Student: Which surface does the binder cover on this Tad2 family Thoeris anti-defense protein from Leuconostoc?
The target is: MRNINITEATKKALQSGRGITRPDFIKNTKYGLWFLPTKSTLGYLIIDNKEITPLWQPSANDIIANDWIVYG
The starting antibody Fv is: VH: QVQLVQSGAEVKKPGSSVKVSCKASGGSFRLSIFSWVRQAPGQGLEWMGGIRIVDGDTNYAQKFQGRVTITADESTSTAYMELSSLRSEDTAVYYCARKPLYGPGDEDDYDDNGYIWGQGTTVTVSS VL: QSALTQPASVSASPGQSITISCTGTSSDVEDFDFVSWYQQHPGKAPKLLIFDVSNRASGVSHRFSGSKSGNTASLTISGLQAEDEADYYCASDGYDFSMVFGTGTKVTVL

The two are predicted to dock like this:
């Protein structure tokens, strides 16, 4: 998995129909916390241990992070 | 263990429509992408379109845009593909295939991150 | 939509190894990180062998392996057996969860 910024991770995830995450969100967990980009008003779906919530609200630190990976 | 069971063979006349069902068991239906792929006799595999269940997003191959409709029913864990305005060249085996929305696990609970296929549905279009 | 290019056929004797190539064109596939391989016996549905370039699917023999170099992915079957005689397809993710299939390769065991 390549560490990239959120823009590049989102583009790659949309291409493959996959999601994005950061290593700390999946560290020491079975399924982890990850986000599925959509093209709809649902925004990114939050997927946390297979539980699904729409409209992810990223922090500023999430937006500027460079350790995003494609996941899902 | 994901299993996909498709509806039975169909014989259709040109100009009519066909709707094929694909009932899934095992895995998470909502955390799935279902694709429909056809194979004409003696030919390769051709992607027609797919649906991501969790948000209902659909995408269709340009060749089939306007003739294909892909839907799903979460309550019965069933995906559907309807192809209209049938012609003789639509004679093929139609497959549904399911892929999970999460990567491979290191243990038993993770699905392989690839497509598992139904048995196929033969559709014959003849006059 | 262009297909991924595979050789039409490959043959070898039992016990030998073969490699099947799968080459993308730039306009149809932006990234070759999500290539899968499928085996299809006559009259049967495709069976997943390899996903994400090199990961074997559950229950698939270690005789099957995958790799890539540039925009060419490869499936290698070592220790060829009679039951490996089948058609093999590569597939790559396309835009927005679409699929791009290879042209298919018929493997013959001599």
């Amino acid at each position: 998995m390549r560490n990239i910024n959120i823009t590049e991770a989102t583009k790659k995830a949309l291409q493959s129909g996959r999601g994005i995450t950061r290593p700390d969100f999946i560290k020491n967990t079975k399924y982890g916390l990850w986000f599925l980009p959509t093209k709809s008003t649902l925004g990114y779906l939050i997927i946390d241990n297979k539980e699904i919530t729409p409209l992810w609200q990223p922090s500023a630190n999430d937006i500027i992070a460079n350790d995003w990976i494609v996941y899902g | 263990q994901v299993q996909l069971v498709q509806s039975g063979a169909e014989v259709k006349k040109p100009g009519s429509s066909v709707k094929v069902s694909c009932k899934a068991s095992g895995g998470s239906f909502r955390l799935s992408i279902f694709s429909w792929v056809r194979q004409a006799p003696g030919q390769g595999l051709e992607w027609m379109g797919g649906i991501r269940i969790v948000d209902g997003d659909t995408n269709y191959a340009q060749k089939f845009q306007g003739r294909v409709t892909i839907t799903a029913d979460e309550s019965t864990s069933t995906a559907y593909m309807e192809l209209s305005s049938l012609r003789s060249e639509d004679t093929a085996v139609y497959y549904c295939a399911r892929k999970p929305l999460y990567g491979p696990g290191d243990e038993d609970d993770y699905d392989d991150n690839g497509y598992i296929w139904g048995q196929g549905t033969t559709v014959t279009v003849s006059s | 939509q262009s297909a991924l290019t595979q050789p039409a056929s490959v043959s070898a004797s039992p016990g030998q190894s073969i490699t099947i190539s799968c080459t993308g064109t730039s306009s149809d596939v932006e990234d070759f990180d999500f290539v899968s391989w499928y085996q299809q016996h006559p009259g049967k549905a495709p069976k997943l062998l390899i996903f994400d370039v090199s990961n074997r699917a559950s229950g698939v023999s270690h005789r099957f392996s995958g790799s890539k170099s540039g925009n060419t992915a490869s499936l290698t079957i070592s220790g060829l057996q009679a039951e490996d005689e089948a058609d093999y397809y590569c597939a790559s993710d396309g835009y927005d969860f679409s699929m791009v299939f290879g042209t298919g390769t018929k493997v013959t065991v001599l």

Tutor: It covers a helix end and loop from Lys12 to Arg18, and a neighbouring face including Leu36, Leu45 and Ile52. Numbering is sequential along each chain, and residues without VH or VL belong to the target. All structures and outcomes here are computed, and none is confirmed by experiment.

Student: Are VH asparagine 113 to tyrosine and VL aspartate 93 to glutamate expected to enhance or reduce affinity?

Tutor: Neither is expected, so the start remains the running best. VH Tyr113 trades a hydrogen bond to Arg18 for packing against Gly72. VL Glu93 keeps the salt bridge to Arg18 but leaves Ser16.

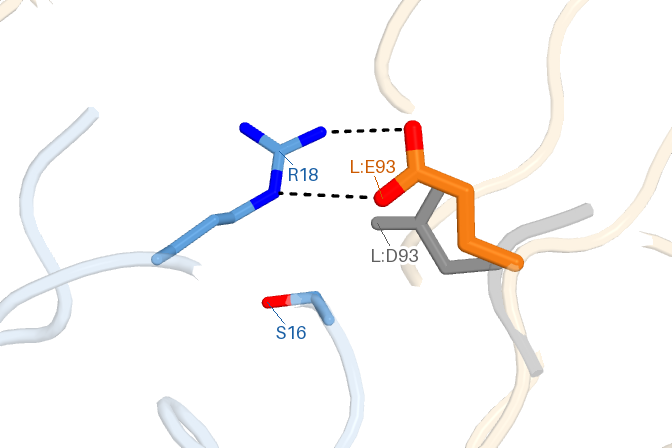
VL aspartate 93 to glutamate near Ser16 and Arg18, with the old side chain gray, the new one orange and target residues blue. These views use one predicted model apiece and draw its polar contacts as dashes; only those that persist from model to model count as bonds in the text.

Student: With VH tyrosine 102 to lysine, would the binder hold on more firmly?

Tutor: Yes, more firmly in the prediction, making this the running best. The tyrosine rests on Lys50, whereas the lysine forms a backbone hydrogen bond with Gly72. VH Asn113 loses its bond to Arg18, but VH Pro104 gains Ile26 and Gly32, and VH Arg52 bonds to the Pro37 backbone. Removing the ring may let CDR-H3 settle better.

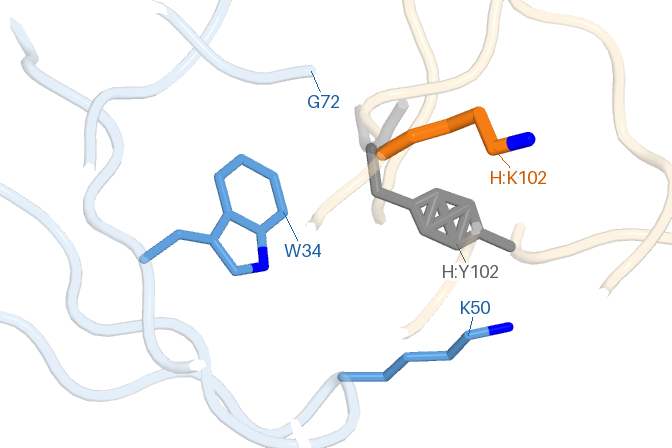
VH tyrosine 102 to lysine, with Trp34, Lys50 and Gly72.

Student: Do VL glutamate 30 to aspartate and VL tyrosine 95 to methionine reduce binding?

Tutor: No, predicted binding holds, and the running best stays. Neither acid at VL 30 has a lasting contact, and the methionine only grazes Gln15, where the tyrosine packs. VH Asp106 and VH Asp109 gain salt bridges to Lys50, without net benefit.

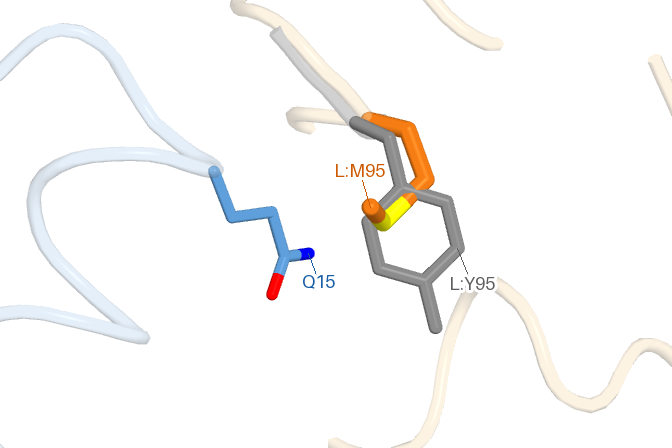
VL tyrosine 95 to methionine, beside Gln15.

Student: What is expected of VH aspartate 55 to asparagine with VH proline 104 to valine?

Tutor: A large drop in predicted affinity. VH 55 just brushes Thr38 and Leu42 either way. The proline nestles against Ile26, Gly32, Trp34 and Tyr71, while valine only skims Tyr71 and Gly72. That lost packing is the likelier cause, though the edits come together.

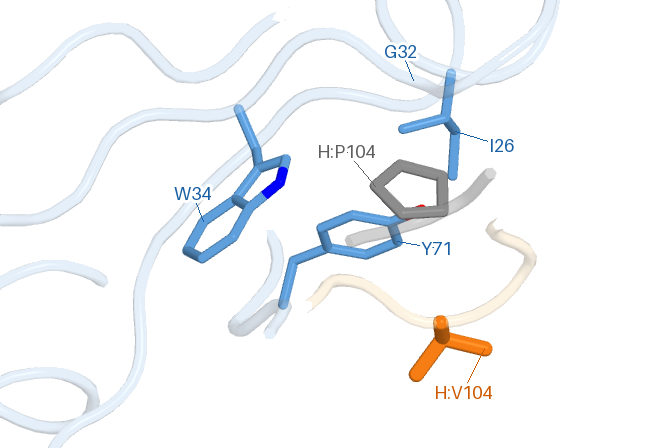
VH proline 104 to valine, with Ile26, Gly32, Trp34 and Tyr71.

Student: Would VL tyrosine 95 to phenylalanine give a firmer hold?

Tutor: No, the modelled hold is about the same, so the edit is left behind. Packing on Gln15 fades, while VL Phe34 picks up Lys12. The hydroxyl appears dispensable.

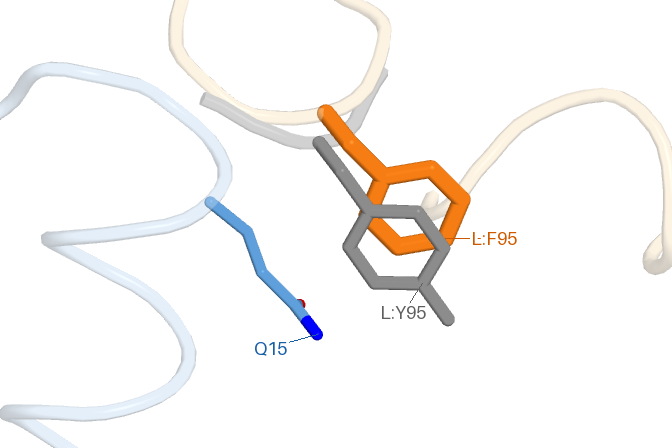
VL tyrosine 95 to phenylalanine, beside Gln15.

Student: Do VL phenylalanine 34 to valine and VL tyrosine 95 to arginine reduce binding?

Tutor: Yes, they reduce predicted binding. VL Phe34 spans Met1, Ser16, Arg18 and Val70, but the small valine hardly reaches Arg18, and VL Asp52 loses its salt bridge there. VL Arg95 only grazes Gln15. Since VL 95 tolerates other replacements, I suspect the missing VL 34 ring, though the added charge could contribute.

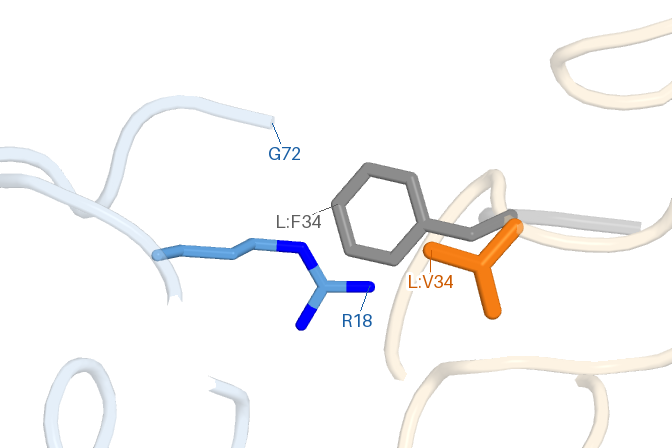
VL phenylalanine 34 to valine near Arg18 and Gly72, with the old binder overlaid on the new pose.

Student: Is VH proline 104 to threonine expected to enhance or reduce affinity?

Tutor: It is expected to reduce it. Threonine keeps none of the proline's packing, and the bond from VH Arg52 to Pro37 goes too. This single edit shows that the proline matters, probably because its ring both stiffens the loop and fits against nonpolar side chains.

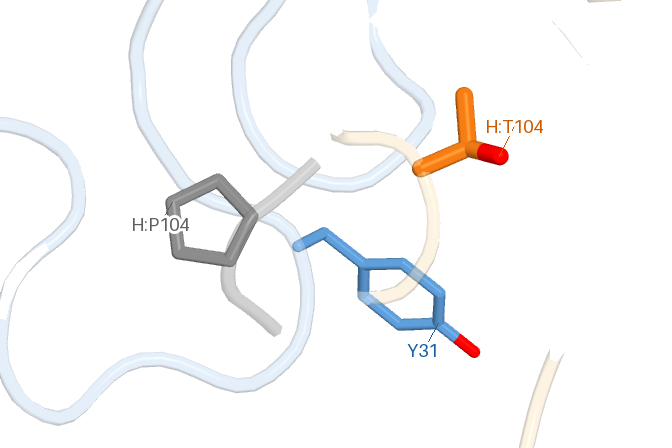
VH proline 104 to threonine near Tyr31, with the old binder overlaid on the new pose.

Student: Would VH asparagine 113 to glutamate with VL aspartate 31 to tryptophan tighten the grip?

Tutor: No, the predicted grip is much as before, and neither is kept. VH Glu113 replaces a hydrogen bond to the Gly72 backbone with packing there and a salt bridge to Arg18. However, VL Asp93 loses its own bridge to Arg18, and VL Trp31 gives up one to Lys12 while scarcely meeting Gln15. Gains and losses may cancel.

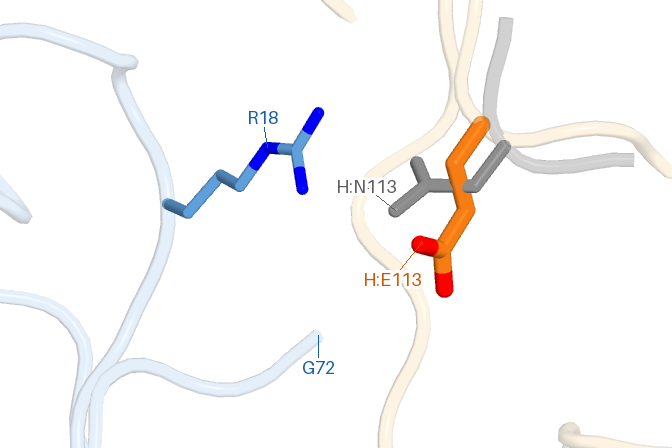
VH asparagine 113 to glutamate, with Arg18 and Gly72.

Student: Does VH lysine 102 to tryptophan reduce binding?

Tutor: Yes, in the model it does. Tryptophan packs against Trp34 and Lys50 but loses the backbone bond to Gly72, and VH Pro104 leaves Ile26 and Gly32. This resembles the original tyrosine, suggesting that a ring here keeps the loop from seating fully.

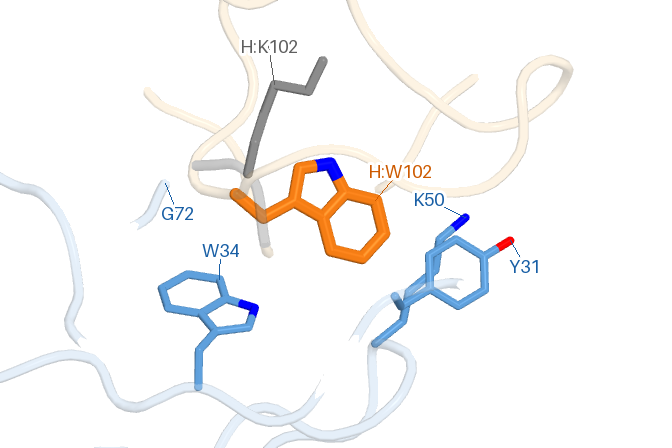
VH lysine 102 to tryptophan, with Tyr31, Trp34, Lys50 and Gly72.

Student: Which way should affinity move with VH glycine 103 to alanine and VH proline 104 to arginine?

Tutor: Sharply down, by prediction. Alanine loses the glycine's light contact with Trp34 and Tyr71. Arginine bonds to the Ile26 backbone and leans on Tyr31, but abandons the proline's snug site. Replacing a flexible glycine and a rigid proline together may reshape the turn.

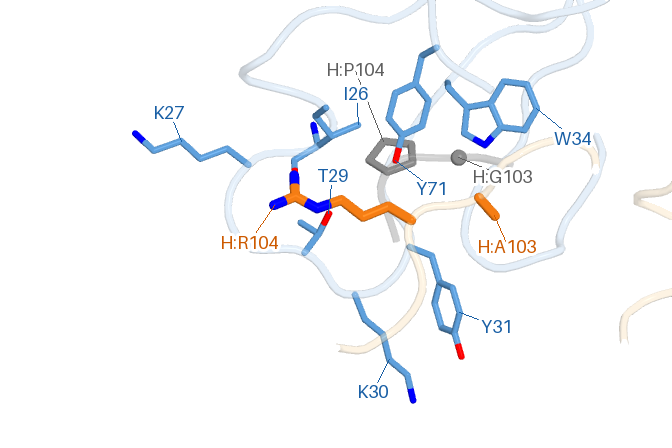
VH glycine 103 to alanine and proline 104 to arginine, with Ile26, Tyr31, Trp34 and Tyr71.

Student: Would the binder hold more firmly with VL aspartate 31 to phenylalanine?

Tutor: No, about as firmly in the model, so the aspartate stays. A salt bridge to Lys12 gives way to packing on Gln15, and VL Phe34 slips off Val70. That bridge seems replaceable.

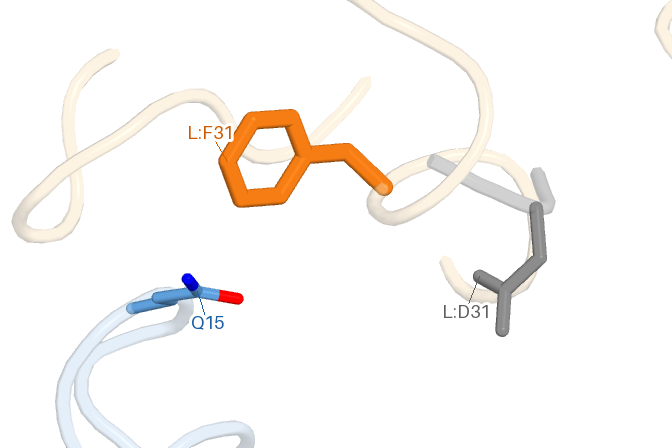
VL aspartate 31 to phenylalanine near Gln15, with the old binder overlaid on the new pose.

Student: Do VH aspartate 109 to glutamate and VL aspartate 52 to proline reduce binding?

Tutor: No, computed binding holds, leaving the running best unchanged. VH 109 loses only a faint contact with Lys50. The proline removes a salt bridge to Arg18, but VL Phe51 now packs against that arginine, perhaps compensating.

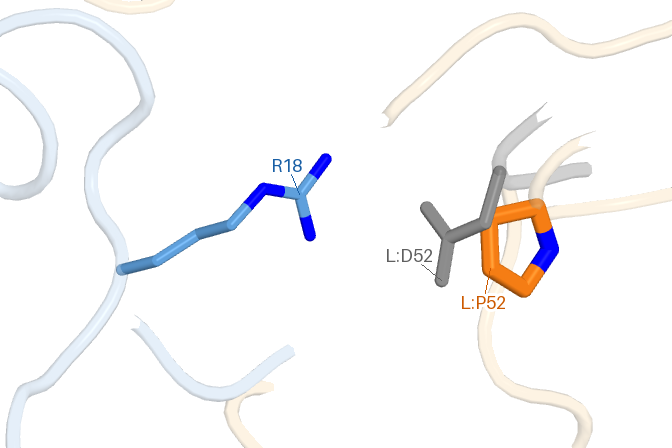
VL aspartate 52 to proline, beside Arg18.

Student: Are VH lysine 102 to arginine and VH glycine 105 to alanine expected to be enhancing or reducing?

Tutor: Expected to be reducing. Arginine keeps the charge but loses the backbone bond to Gly72, only brushing it, Trp34 and Tyr71. Alanine retains the glycine's backbone bond to Tyr31 and adds packing there. Either edit could be responsible.

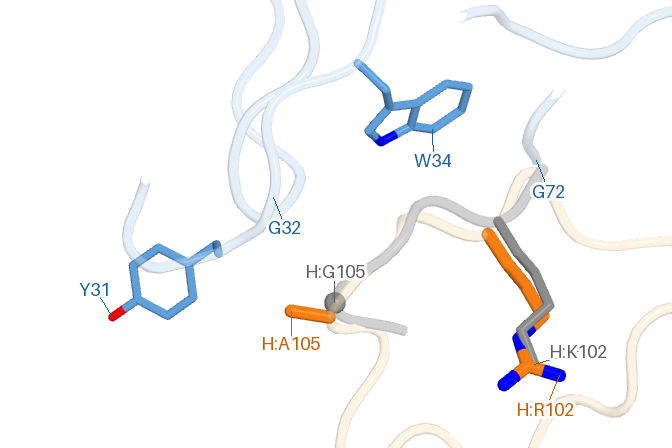
VH lysine 102 to arginine and glycine 105 to alanine, with Tyr31, Gly32, Trp34 and Gly72.

Student: Would VL aspartate 93 to phenylalanine make the hold firmer?

Tutor: Yes, it is predicted to, and this becomes the running best. The aspartate touches Ser16 and bridges to Arg18. Phenylalanine packs on both Gln15 and Ser16 and makes a backbone hydrogen bond to Gln15, while VL Asp96 loses one. Covering this helix end appears worth more than the charge pair, perhaps because VL Asp52 already partners Arg18.

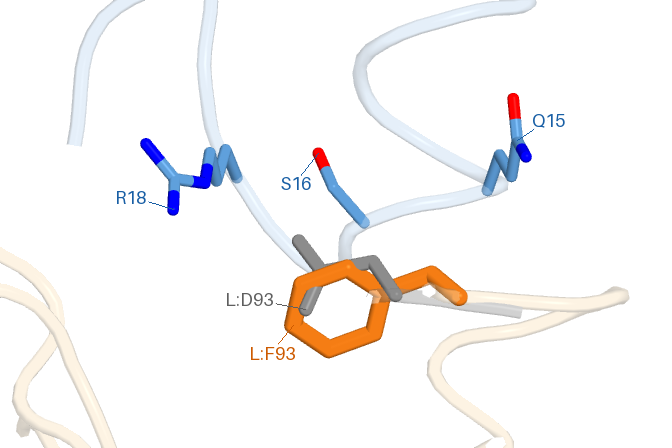
VL aspartate 93 to phenylalanine, with Gln15, Ser16 and Arg18.

Student: Does VL phenylalanine 97 to leucine reduce binding?

Tutor: Yes, modelled binding falls. The backbone bond to Gln15 survives, but the packing on Gly17 does not. Glycine has no side chain, so a flat ring can lie close against its backbone, which branched leucine probably does less well.

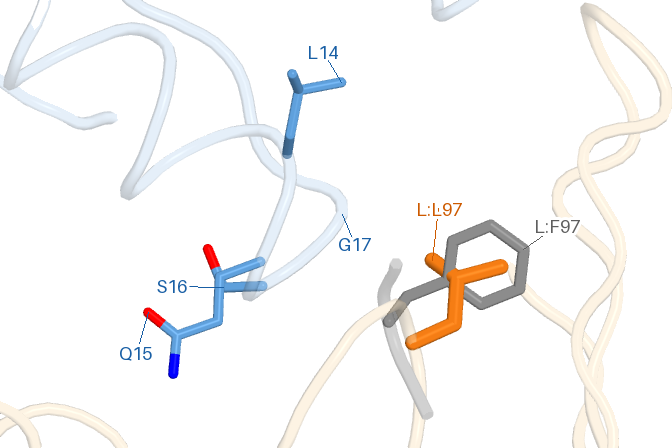
VL phenylalanine 97 to leucine, with Leu14, Gln15, Ser16 and Gly17.

Student: What is the expected effect of VH tyrosine 110 to aspartate with VH asparagine 113 to arginine?

Tutor: Predicted affinity rises, and both pass into the running best. VH 110 has no stable contact before or after. VH Arg113 keeps the bond to the Gly72 backbone, packs on Gly72 and Arg18, and adds a backbone hydrogen bond with Arg18. VH Arg52 and VH Lys99 also gain bonds to the backbones of Gly17 and Ser16, respectively. The contacts point to the arginine, despite its like charge with Arg18, but neither edit is tested alone.

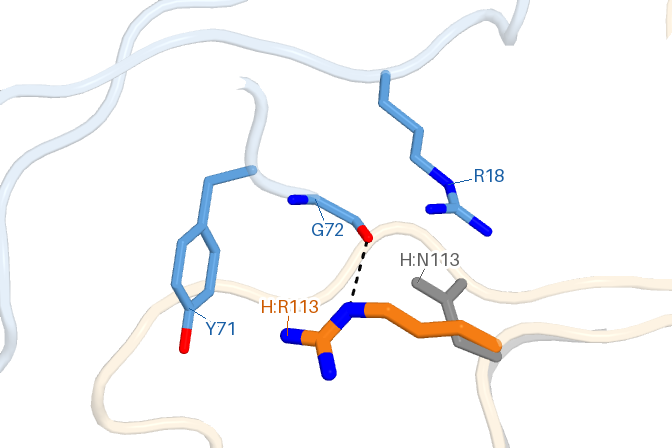
VH asparagine 113 to arginine, with Arg18, Tyr71 and Gly72.

Student: With VH leucine 101 to alanine, would the binder hold on more firmly?

Tutor: No, less firmly in the prediction. Leucine packs against Arg18 and Leu36, whereas alanine only skims Trp34 and Gly72. VH Arg52 also loses Gly17 and Leu36, so the leucine's bulk may support its neighbour too.

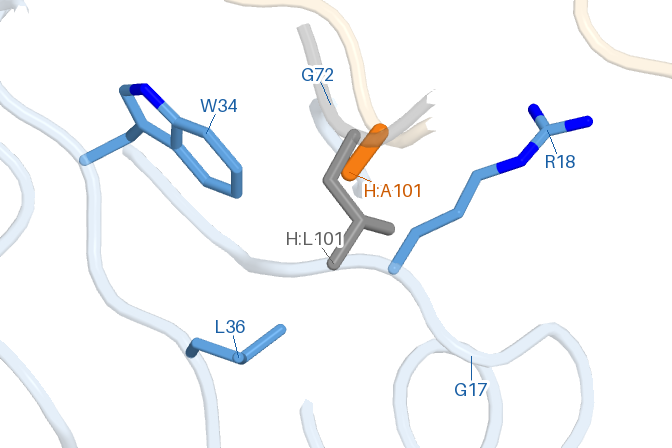
VH leucine 101 to alanine, with Gly17, Arg18, Trp34, Leu36 and Gly72.

Student: Does VH arginine 52 to serine reduce binding?

Tutor: Yes, computed binding weakens. Arginine lies along Leu36 and bonds to the backbones of Gly17 and Pro37. Serine, presumably too short, reaches none of them, and VL Phe97 also leaves Gly17.

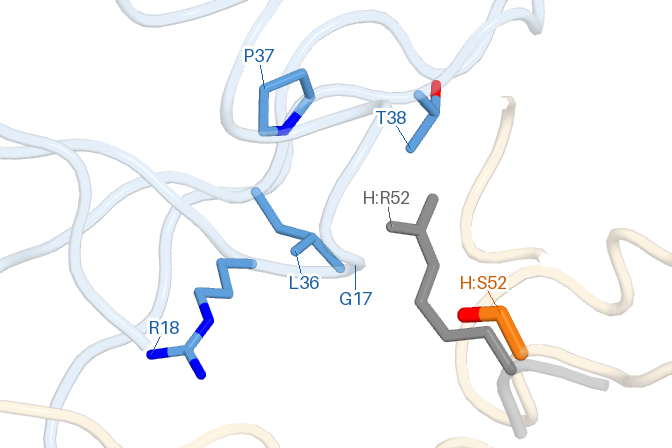
VH arginine 52 to serine, with Gly17, Arg18, Leu36, Pro37 and Thr38.

Student: Which design is best overall?

Tutor: The one combining VH tyrosine 102 to lysine, VH tyrosine 110 to aspartate, VH asparagine 113 to arginine and VL aspartate 93 to phenylalanine. It is predicted to bind far better than the start, with a confidently modelled interface.
Its sequence is: VH: QVQLVQSGAEVKKPGSSVKVSCKASGGSFRLSIFSWVRQAPGQGLEWMGGIRIVDGDTNYAQKFQGRVTITADESTSTAYMELSSLRSEDTAVYYCARKPLKGPGDEDDDDDRGYIWGQGTTVTVSS VL: QSALTQPASVSASPGQSITISCTGTSSDVEDFDFVSWYQQHPGKAPKLLIFDVSNRASGVSHRFSGSKSGNTASLTISGLQAEDEADYYCASFGYDFSMVFGTGTKVTVL

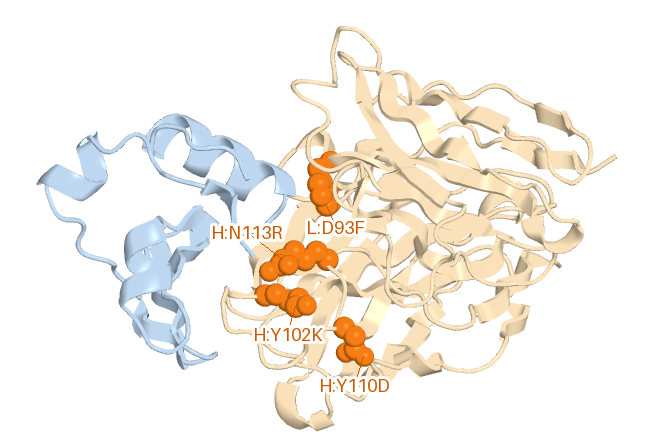
The final complex, with the target pale blue, the binder pale orange and side chains that differ from the start as orange spheres.

Student: So what does this target want from a binder?

Tutor: The predictions favor close packing and bonds to the target's backbone. They favor aromatic rings at VL 93, VL 97 and probably VL 34, covering Gln15 to Gly17 and Val70. In VH, they favor proline at 104 against Ile26, Gly32, Trp34 and Tyr71, leucine's bulk at 101 against Arg18 and Leu36, and arginine's reach at 52. Lysine is the preferred residue tried at VH 102, and arginine at VH 113 looks useful alongside aspartate at VH 110.

VL 31 and VL 95 tolerate some change, and individual salt bridges to Lys12 or Arg18 appear replaceable. The predictions argue against a ring at VH 102, replacing VH Pro104, or shrinking VH Arg52, VH Leu101 or VL Phe97.